# Mutations in a minibinder designed against MsrB

The target was peptide methionine sulfoxide reductase MsrB.

Target sequence: MAVQKITRTEEEWRRLLTPEQYRILREHGTEPAFTGAYWNHKEPGIYRCAGCGLPLFSSEAKYDSGTGWPSFYAPIDPTHVETSDDYSLGMHRIEVHCAACGGHLGHVFPDGPPPTGLRYCINSAALVFEPADQAP

Starting binder sequence: DEDYYSEEEIRQMIELESLMKGVIEYDDPKEFRELKRVARKRYSKSFIRKRARYYLRKARKAKTKSQKRFFTKAYRVLKRILR

In silico complex, binder last:
């Protein structure tokens, strides 16, 4: 299923996003360890892009990596994220971004658990959680 | 009176912690050597010492095993960088 691209100017993004969301999604920032909303979040549901709402990760792929960032072994749909080579701080890393809006999410490392062996190390500020349950 | 940071220092602390993301979980000597090279190029030794002291304090005050483990590992990584 093709993901519809979303294009906005940086001024439009600054108006739509909180300053922290902008710093993360548009400026490729990283939230400090253990400060985000989701590093220890265990509720069942879907993590959507904070920029555009595209579903990115499922709680079913979330695991405790022992770090201060939310960690997933796979995206909810492999077409909903894209990767790039990242040399911005002088080391080679694999950057992960939303396929629809291009918002920076974090990085993926090859030190994750089965079944993928991957660790998507994602900024909480790039995500908005949608619970799986129904309102009472 | 000692724990505030300039804007530049805030940027640097975030950058350095981000660089450590790939080394904290996996003790790969190649990845550590690259981290050491980059960190020593980008940050002063005094800044790295300040961050190491911060992580040691956080490890001592940590409320969960996960936080204590991470902050202890972060401290050890920075100490190794300084060697």
């Amino acid at each position: 299923m093709a993901v519809q691209k979303i294009t906005r100017t940086e001024e439009e993004w600054r108006r739509l996003l909180t300053p922290e969301q902008y710093r993360i999604l548009r400026e490729h920032g990283t939230e400090p360890a253990f400060t985000g909303a989701y590093w220890n979040h265990k509720e069942p549901g879907i993590y959507r892009c904070a920029g555009c709402g595209l579903p990115l990760f499922s709680s079913e792929a979330k695991y405790d990596s022992g770090t201060g960032w939310p960690s997933f072994y796979a995206p909810i749909d492999p077409t909903h994220v894209e990767t790039s080579d990242d040399y911005s701080l002088g080391m080679h890393r694999i950057e992960v971004h939303c396929a629809a809006c291009g918002g920076h999410l974090g990085h993926v490392f090859p030190d994750g658990p089965p079944p993928t062996g991957l660790r998507y190390c994602i900024n909480s500020a790039a995500l908005v959680f949608e619970p799986a349950d129904q309102a009472p | 009176d000692e724990d505030y940071y300039s804007e530049e220092e805030i940027r640097q602390m975030i950058e350095l912690e981000s660089l450590m993301k790939g080394v904290i979980e996996y003790d790969d000597p190649k990845e550590f050597r690259e981290l050491k090279r980059v960190a020593r190029k980008r940050y002063s030794k005094s800044f790295i010492r300040k961050r190491a002291r911060y992580y040691l304090r956080k490890a001592r005050k940590a409320k969960t095993k996960s936080q204590k483990r991470f902050f202890t590992k972060a401290y050890r990584v920075l100490k190794r960088i300084l060697r």

All structures and binding changes described here were computed, and none was measured.

## The end of helix 1 and neighbouring helix 2

Variant 1, Gly22→Leu + Glu25→Pro, came out ahead of the starting design in the prediction and became the parent. In binder helix 1, Gly22 had only grazed the target, whereas leucine lay against target Met91, Arg93 and Phe109. In the following loop, proline kept glutamate's contacts with target Thr67 and Arg119. The added hydrophobic packing plausibly outweighed the loss of a hydrogen bond from the backbone of binder Ser18 to target Arg93, although neither mutation was tested alone.

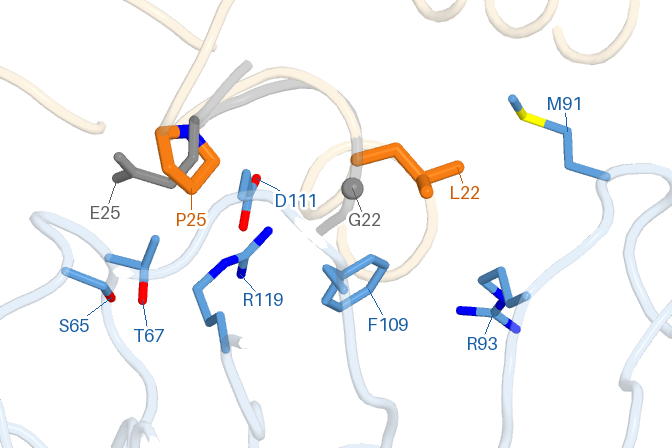
Gly22→Leu + Glu25→Pro near target Thr67, Met91, Arg93, Phe109 and Arg119, with old side chains in gray, new ones in orange and target residues in blue. The close-ups each come from a single predicted structure, whose polar contacts are dashed; the text goes by what most predictions agree on, which may be fewer bonds.

Variant 2, Arg42→Phe, was predicted to bind much more weakly and was dropped. Both side chains at this helix 2 position touched target Leu89, and binder Ser18 even regained its backbone hydrogen bond. The contacts did not explain the decline.

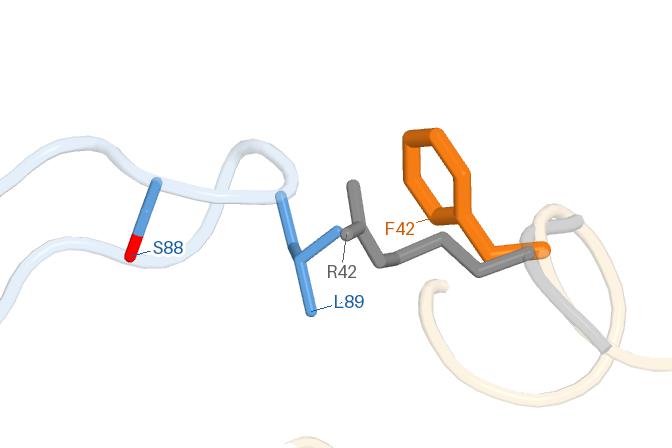
Arg42→Phe beside target Ser88 and Leu89.

In variant 3, Lys21→Met + Arg42→Lys, predicted binding was reduced, so the parent stayed. Methionine preserved the packing against target Trp69, Phe109 and Cys121 and the backbone hydrogen bond to target Arg119. Binder Lys42, however, scarcely reached target Leu89. Arginine may supply something there beyond positive charge, but the methionine could also have contributed to the loss.

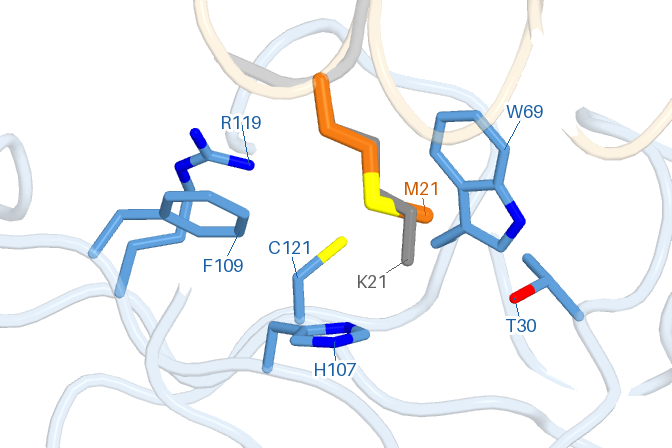
Lys21→Met among target Trp69, His107, Phe109, Arg119 and Cys121.

Variant 4 combined Lys21→Gln + Tyr26→Phe + Lys61→Arg and improved predicted binding, becoming the new parent. Glutamine retained the contacts of binder Lys21, and phenylalanine rested on target Asp111 as tyrosine had. Position 61, in helix 3, made no persistent target contact with either side chain. Elsewhere, binder Leu19 gained contact with target Arg93. A neutral polar residue may suit the aromatic, arginine-flanked surroundings of position 21, but the effects of these mutations could not be separated.

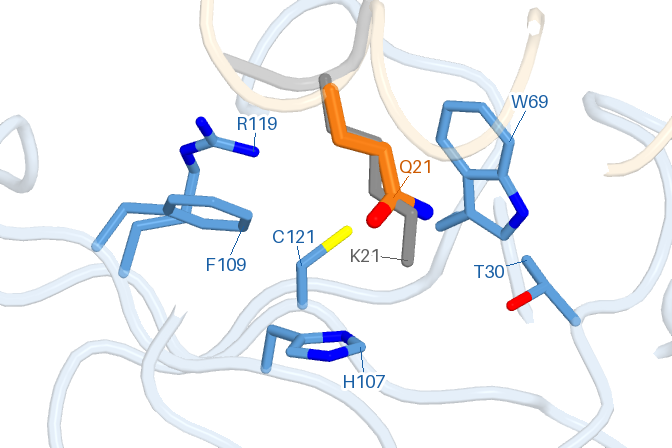
Lys21→Gln among target Trp69, His107, Phe109, Arg119 and Cys121.

## Helices 1 and 2 along the target's Leu89–Arg93 segment

Variant 5, Leu19→Arg, fell far behind the parent in the prediction and was discarded. Leucine had nestled against target Leu89, Met91 and Arg93, while the variant could not be placed reliably on the target. A positive charge was probably ill suited to a hydrophobic patch bordered by another arginine.

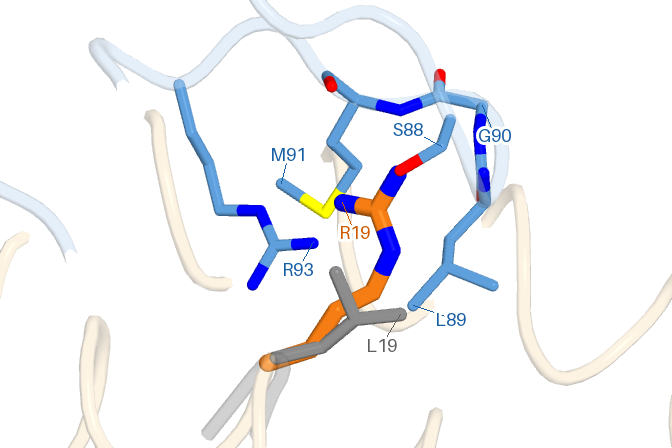
Leu19→Arg, with the variant superimposed on the parent's pose, near target Leu89, Met91 and Arg93.

With Ser18→Glu + Glu34→Arg, variant 6 showed sharply reduced predicted binding and was not kept. Serine had simply touched target Thr30; glutamate added a hydrogen bond to it and a salt bridge with target Arg93. Binder Arg34 also met target Met91 more fully than glutamate had. Against these gains, binder Leu19, Gln21 and Leu35 lost contact with target Arg93, Cys121 and Met91, respectively, suggesting that the new interactions disturbed the surrounding fit.

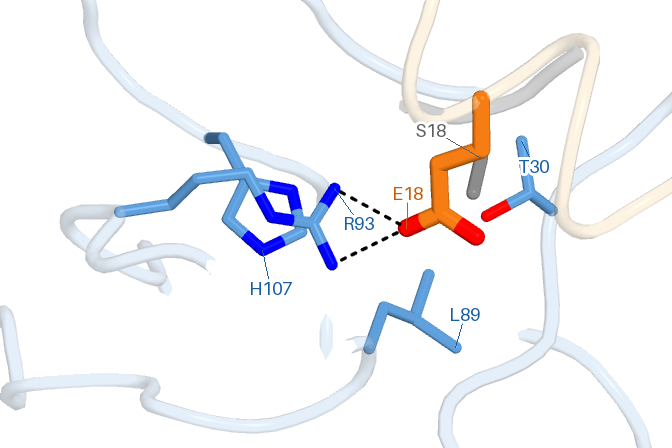
Ser18→Glu near target Thr30, Leu89, Arg93 and His107.

Variant 7, Ser18→Glu + Gln21→Pro + Glu34→Arg, was also predicted to bind far more weakly than the parent. The salt bridge formed again, and binder Leu19 and Leu35 lost the same contacts. Proline stayed against target Trp69 and kept the backbone hydrogen bond, but no longer reached target Phe109 or Cys121. Lacking an amide hydrogen, it may also have strained the helix.

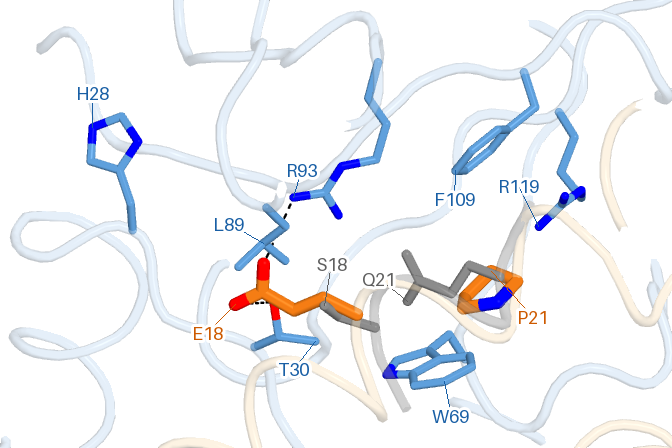
Ser18→Glu + Gln21→Pro with target Thr30, Trp69, Arg93, Phe109 and Arg119.

Variant 8 carried Glu17→Asp + Val38→Ile + Ser66→Lys and came out far behind in the prediction, leaving the parent in place. Binder Glu17 had hydrogen-bonded to the backbone of target Ala33 and leaned on target Trp69. The shorter aspartate lost that bond and only brushed the ring. Isoleucine added contact with target Gly90 and lysine formed a salt bridge with target Asp64, but binder Leu19, Gln21 and Pro25 all lost some packing. Insufficient reach at position 17 was a plausible cause, though not an isolated one.

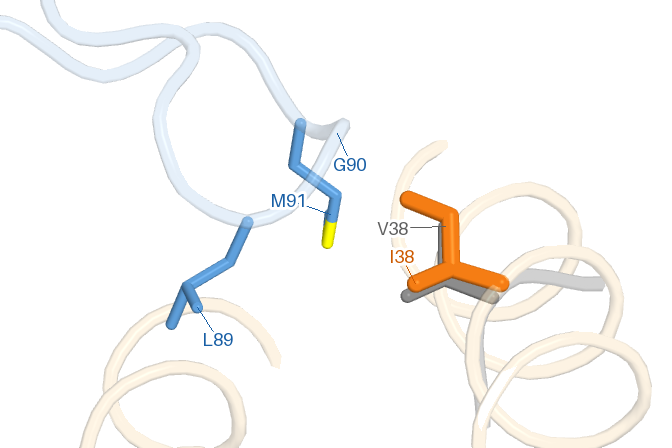
Val38→Ile beside target Leu89, Gly90 and Met91.

## The contact faces of helices 1 and 4

For variant 9, Gln21→Pro + Phe26→Tyr + Gln67→Glu, the prediction was weaker binding, and the parent was retained. Each position kept its partners, including target Phe34 and Trp39 for binder residue 67 in helix 4. The contacts therefore offered no explanation; helix strain from proline or a charge beside aromatic rings remained possibilities.

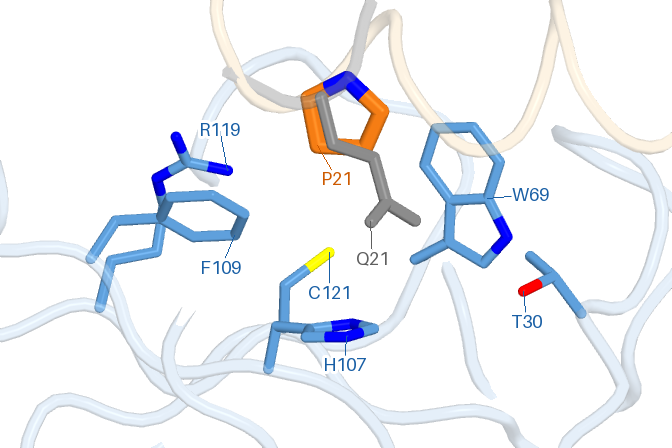
Gln21→Pro among target Trp69, Phe109, Arg119 and Cys121.

Variant 10, Gln67→Glu + Phe70→Tyr, likewise reduced predicted binding and was set aside. Glutamate again lay against target Phe34 and Trp39. Tyrosine kept phenylalanine's contacts with target Ala33, Phe34 and Trp69 and also reached target Thr67. Both mutations brought more polar groups to a largely aromatic surface, where shedding water may have been costly.

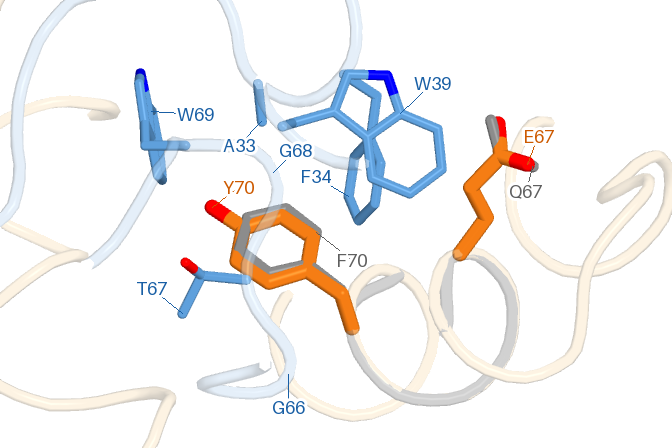
Gln67→Glu + Phe70→Tyr with target Ala33, Phe34, Trp39, Thr67 and Trp69.

Variant 11 contained Ser18→Glu alone, which was enough to reduce predicted binding greatly. Glutamate again bonded to target Thr30 and paired with target Arg93, while binder Leu19 lost its contact with that arginine, as in both earlier Glu18 variants. The larger, charged side chain may have cost more in crowding and desolvation than its salt bridge returned. Serine was retained.

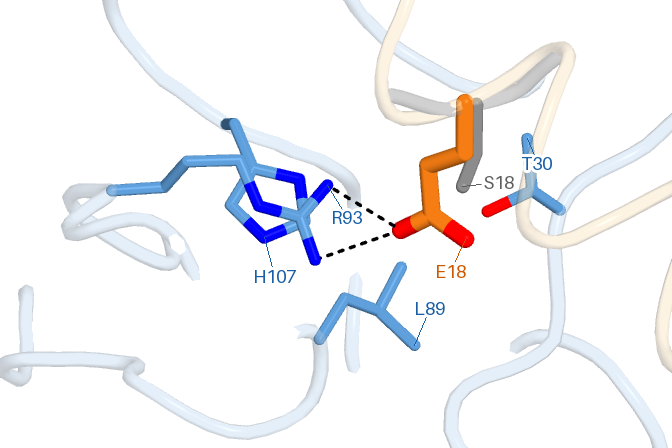
Ser18→Glu with target Thr30, Leu89, Arg93 and His107.

Leu19→Phe put variant 12 far behind the parent in the prediction. The ring still touched target Leu89 and Met91, but not Arg93. Although some contacts appeared elsewhere, binder Glu17 left target Trp69, and binder Pro25 left target Thr67 and Arg119. These scattered changes suggested that the bulkier residue shifted the binder, so shape seemed to matter here as well as hydrophobicity.

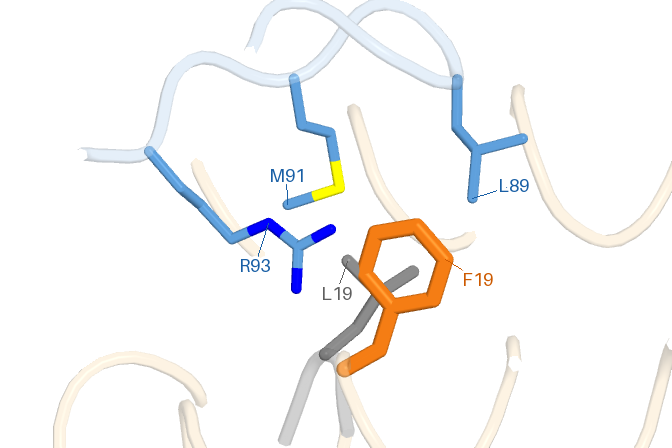
Leu19→Phe against target Leu89, Met91 and Arg93.

Variant 13, Phe70→Ile, was predicted to bind much more weakly and was dropped. Phenylalanine had spanned target Ala33, Phe34 and Trp69, whereas isoleucine gave no dependable model of the complex. A shorter, branched side chain probably could not replace a flat ring among these aromatic residues.

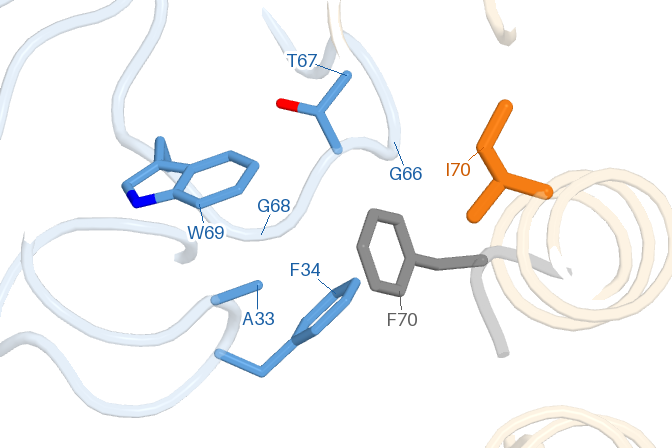
Phe70→Ile near target Ala33, Phe34, Thr67 and Trp69.

## Central and outer positions on helices 1 and 2

In variant 14, Glu17→Met + Ser18→Gln + Leu35→Trp, predicted binding fell steeply, and the parent stood. The original residues had touched target Ala33 and Trp69, Thr30, and Met91, respectively, but the variant's placement was too uncertain to assign contacts. Methionine could not have supplied glutamate's hydrogen bond, and the other mutations added bulk; any of these changes might have mattered.

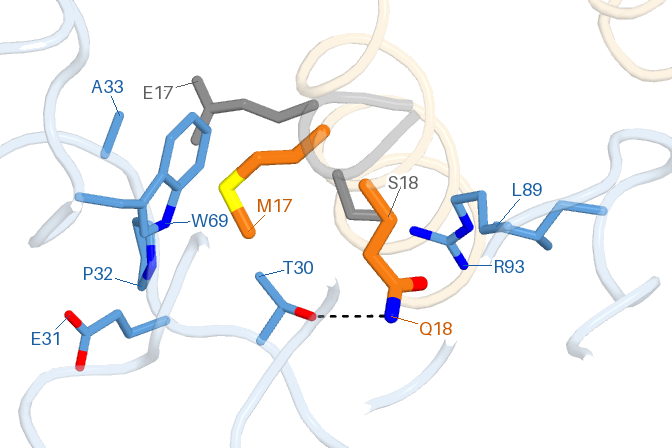
Glu17→Met + Ser18→Gln near target Thr30, Ala33, Trp69 and Arg93.

Variant 15, Val38→Phe, trailed the parent by a wide margin in the prediction. Valine had rested on target Met91, while phenylalanine met target Leu89 and Gly90 instead. Binder Leu19 lost contact with target Met91 and Arg93, and binder Glu17 with target Trp69. The ring may have wedged the target loop away from helix 1.

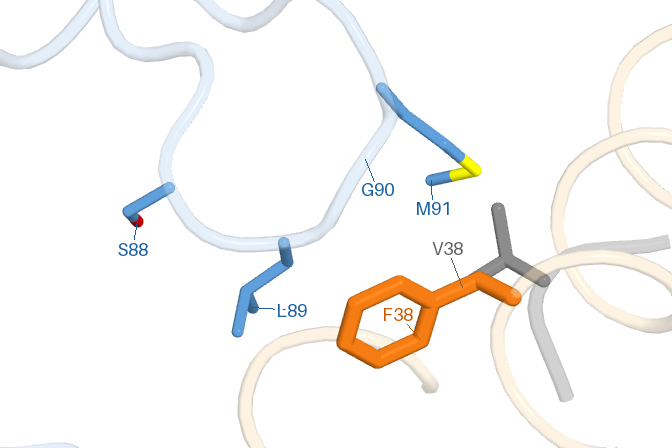
Val38→Phe beside target Ser88, Leu89, Gly90 and Met91.

Variant 16, Met13→Ala, was predicted to bind more tightly and replaced the parent. Neither side chain made lasting contact with the target, but binder Glu17, a helical turn away, gained packing against target Ala33. The benefit was presumably indirect, perhaps reflecting alanine's small size or strong helix preference.

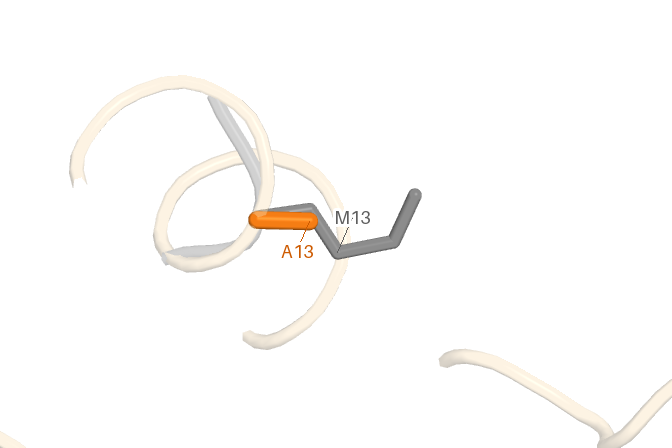
Met13→Ala, with no target residue near enough to be drawn.

## The interface as a whole

The best design was variant 16, which carried Met13→Ala + Lys21→Gln + Gly22→Leu + Glu25→Pro + Tyr26→Phe + Lys61→Arg. It came out far ahead of the starting design in the prediction, with a confidently modelled interface.

Final binder sequence: DEDYYSEEEIRQAIELESLMQLVIPFDDPKEFRELKRVARKRYSKSFIRKRARYYLRKARRAKTKSQKRFFTKAYRVLKRILR

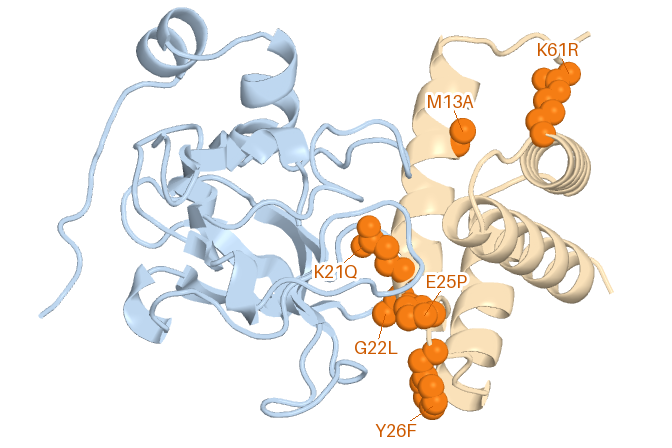
The final complex, with the target in pale blue, the binder in pale orange and side chains that differ from the start as orange spheres.

The predictions favored moderately sized aliphatic side chains around target Leu89, Met91 and Arg93, supplied by binder Leu19, Leu22, Leu35 and Val38, with Arg42 alongside. Against target Ala33, Phe34 and Trp69, they favored phenylalanine at binder position 70 and a glutamate at 17 long enough to reach the target backbone. A small serine suited binder position 18. Glutamines at 21 and 67 and proline at 25 belonged to the preferred combinations, although their individual contributions were unresolved.

The predictions argued against arginine at binder position 19, phenylalanine at 19, 38 or 42, glutamate at 18 and isoleucine at 70. Combinations containing Pro21 or Glu67 also fared poorly. Overall, they favored filling open hydrophobic space while preserving the packing around binder Leu19, and new salt bridges did not rescue variants in which that packing was disturbed.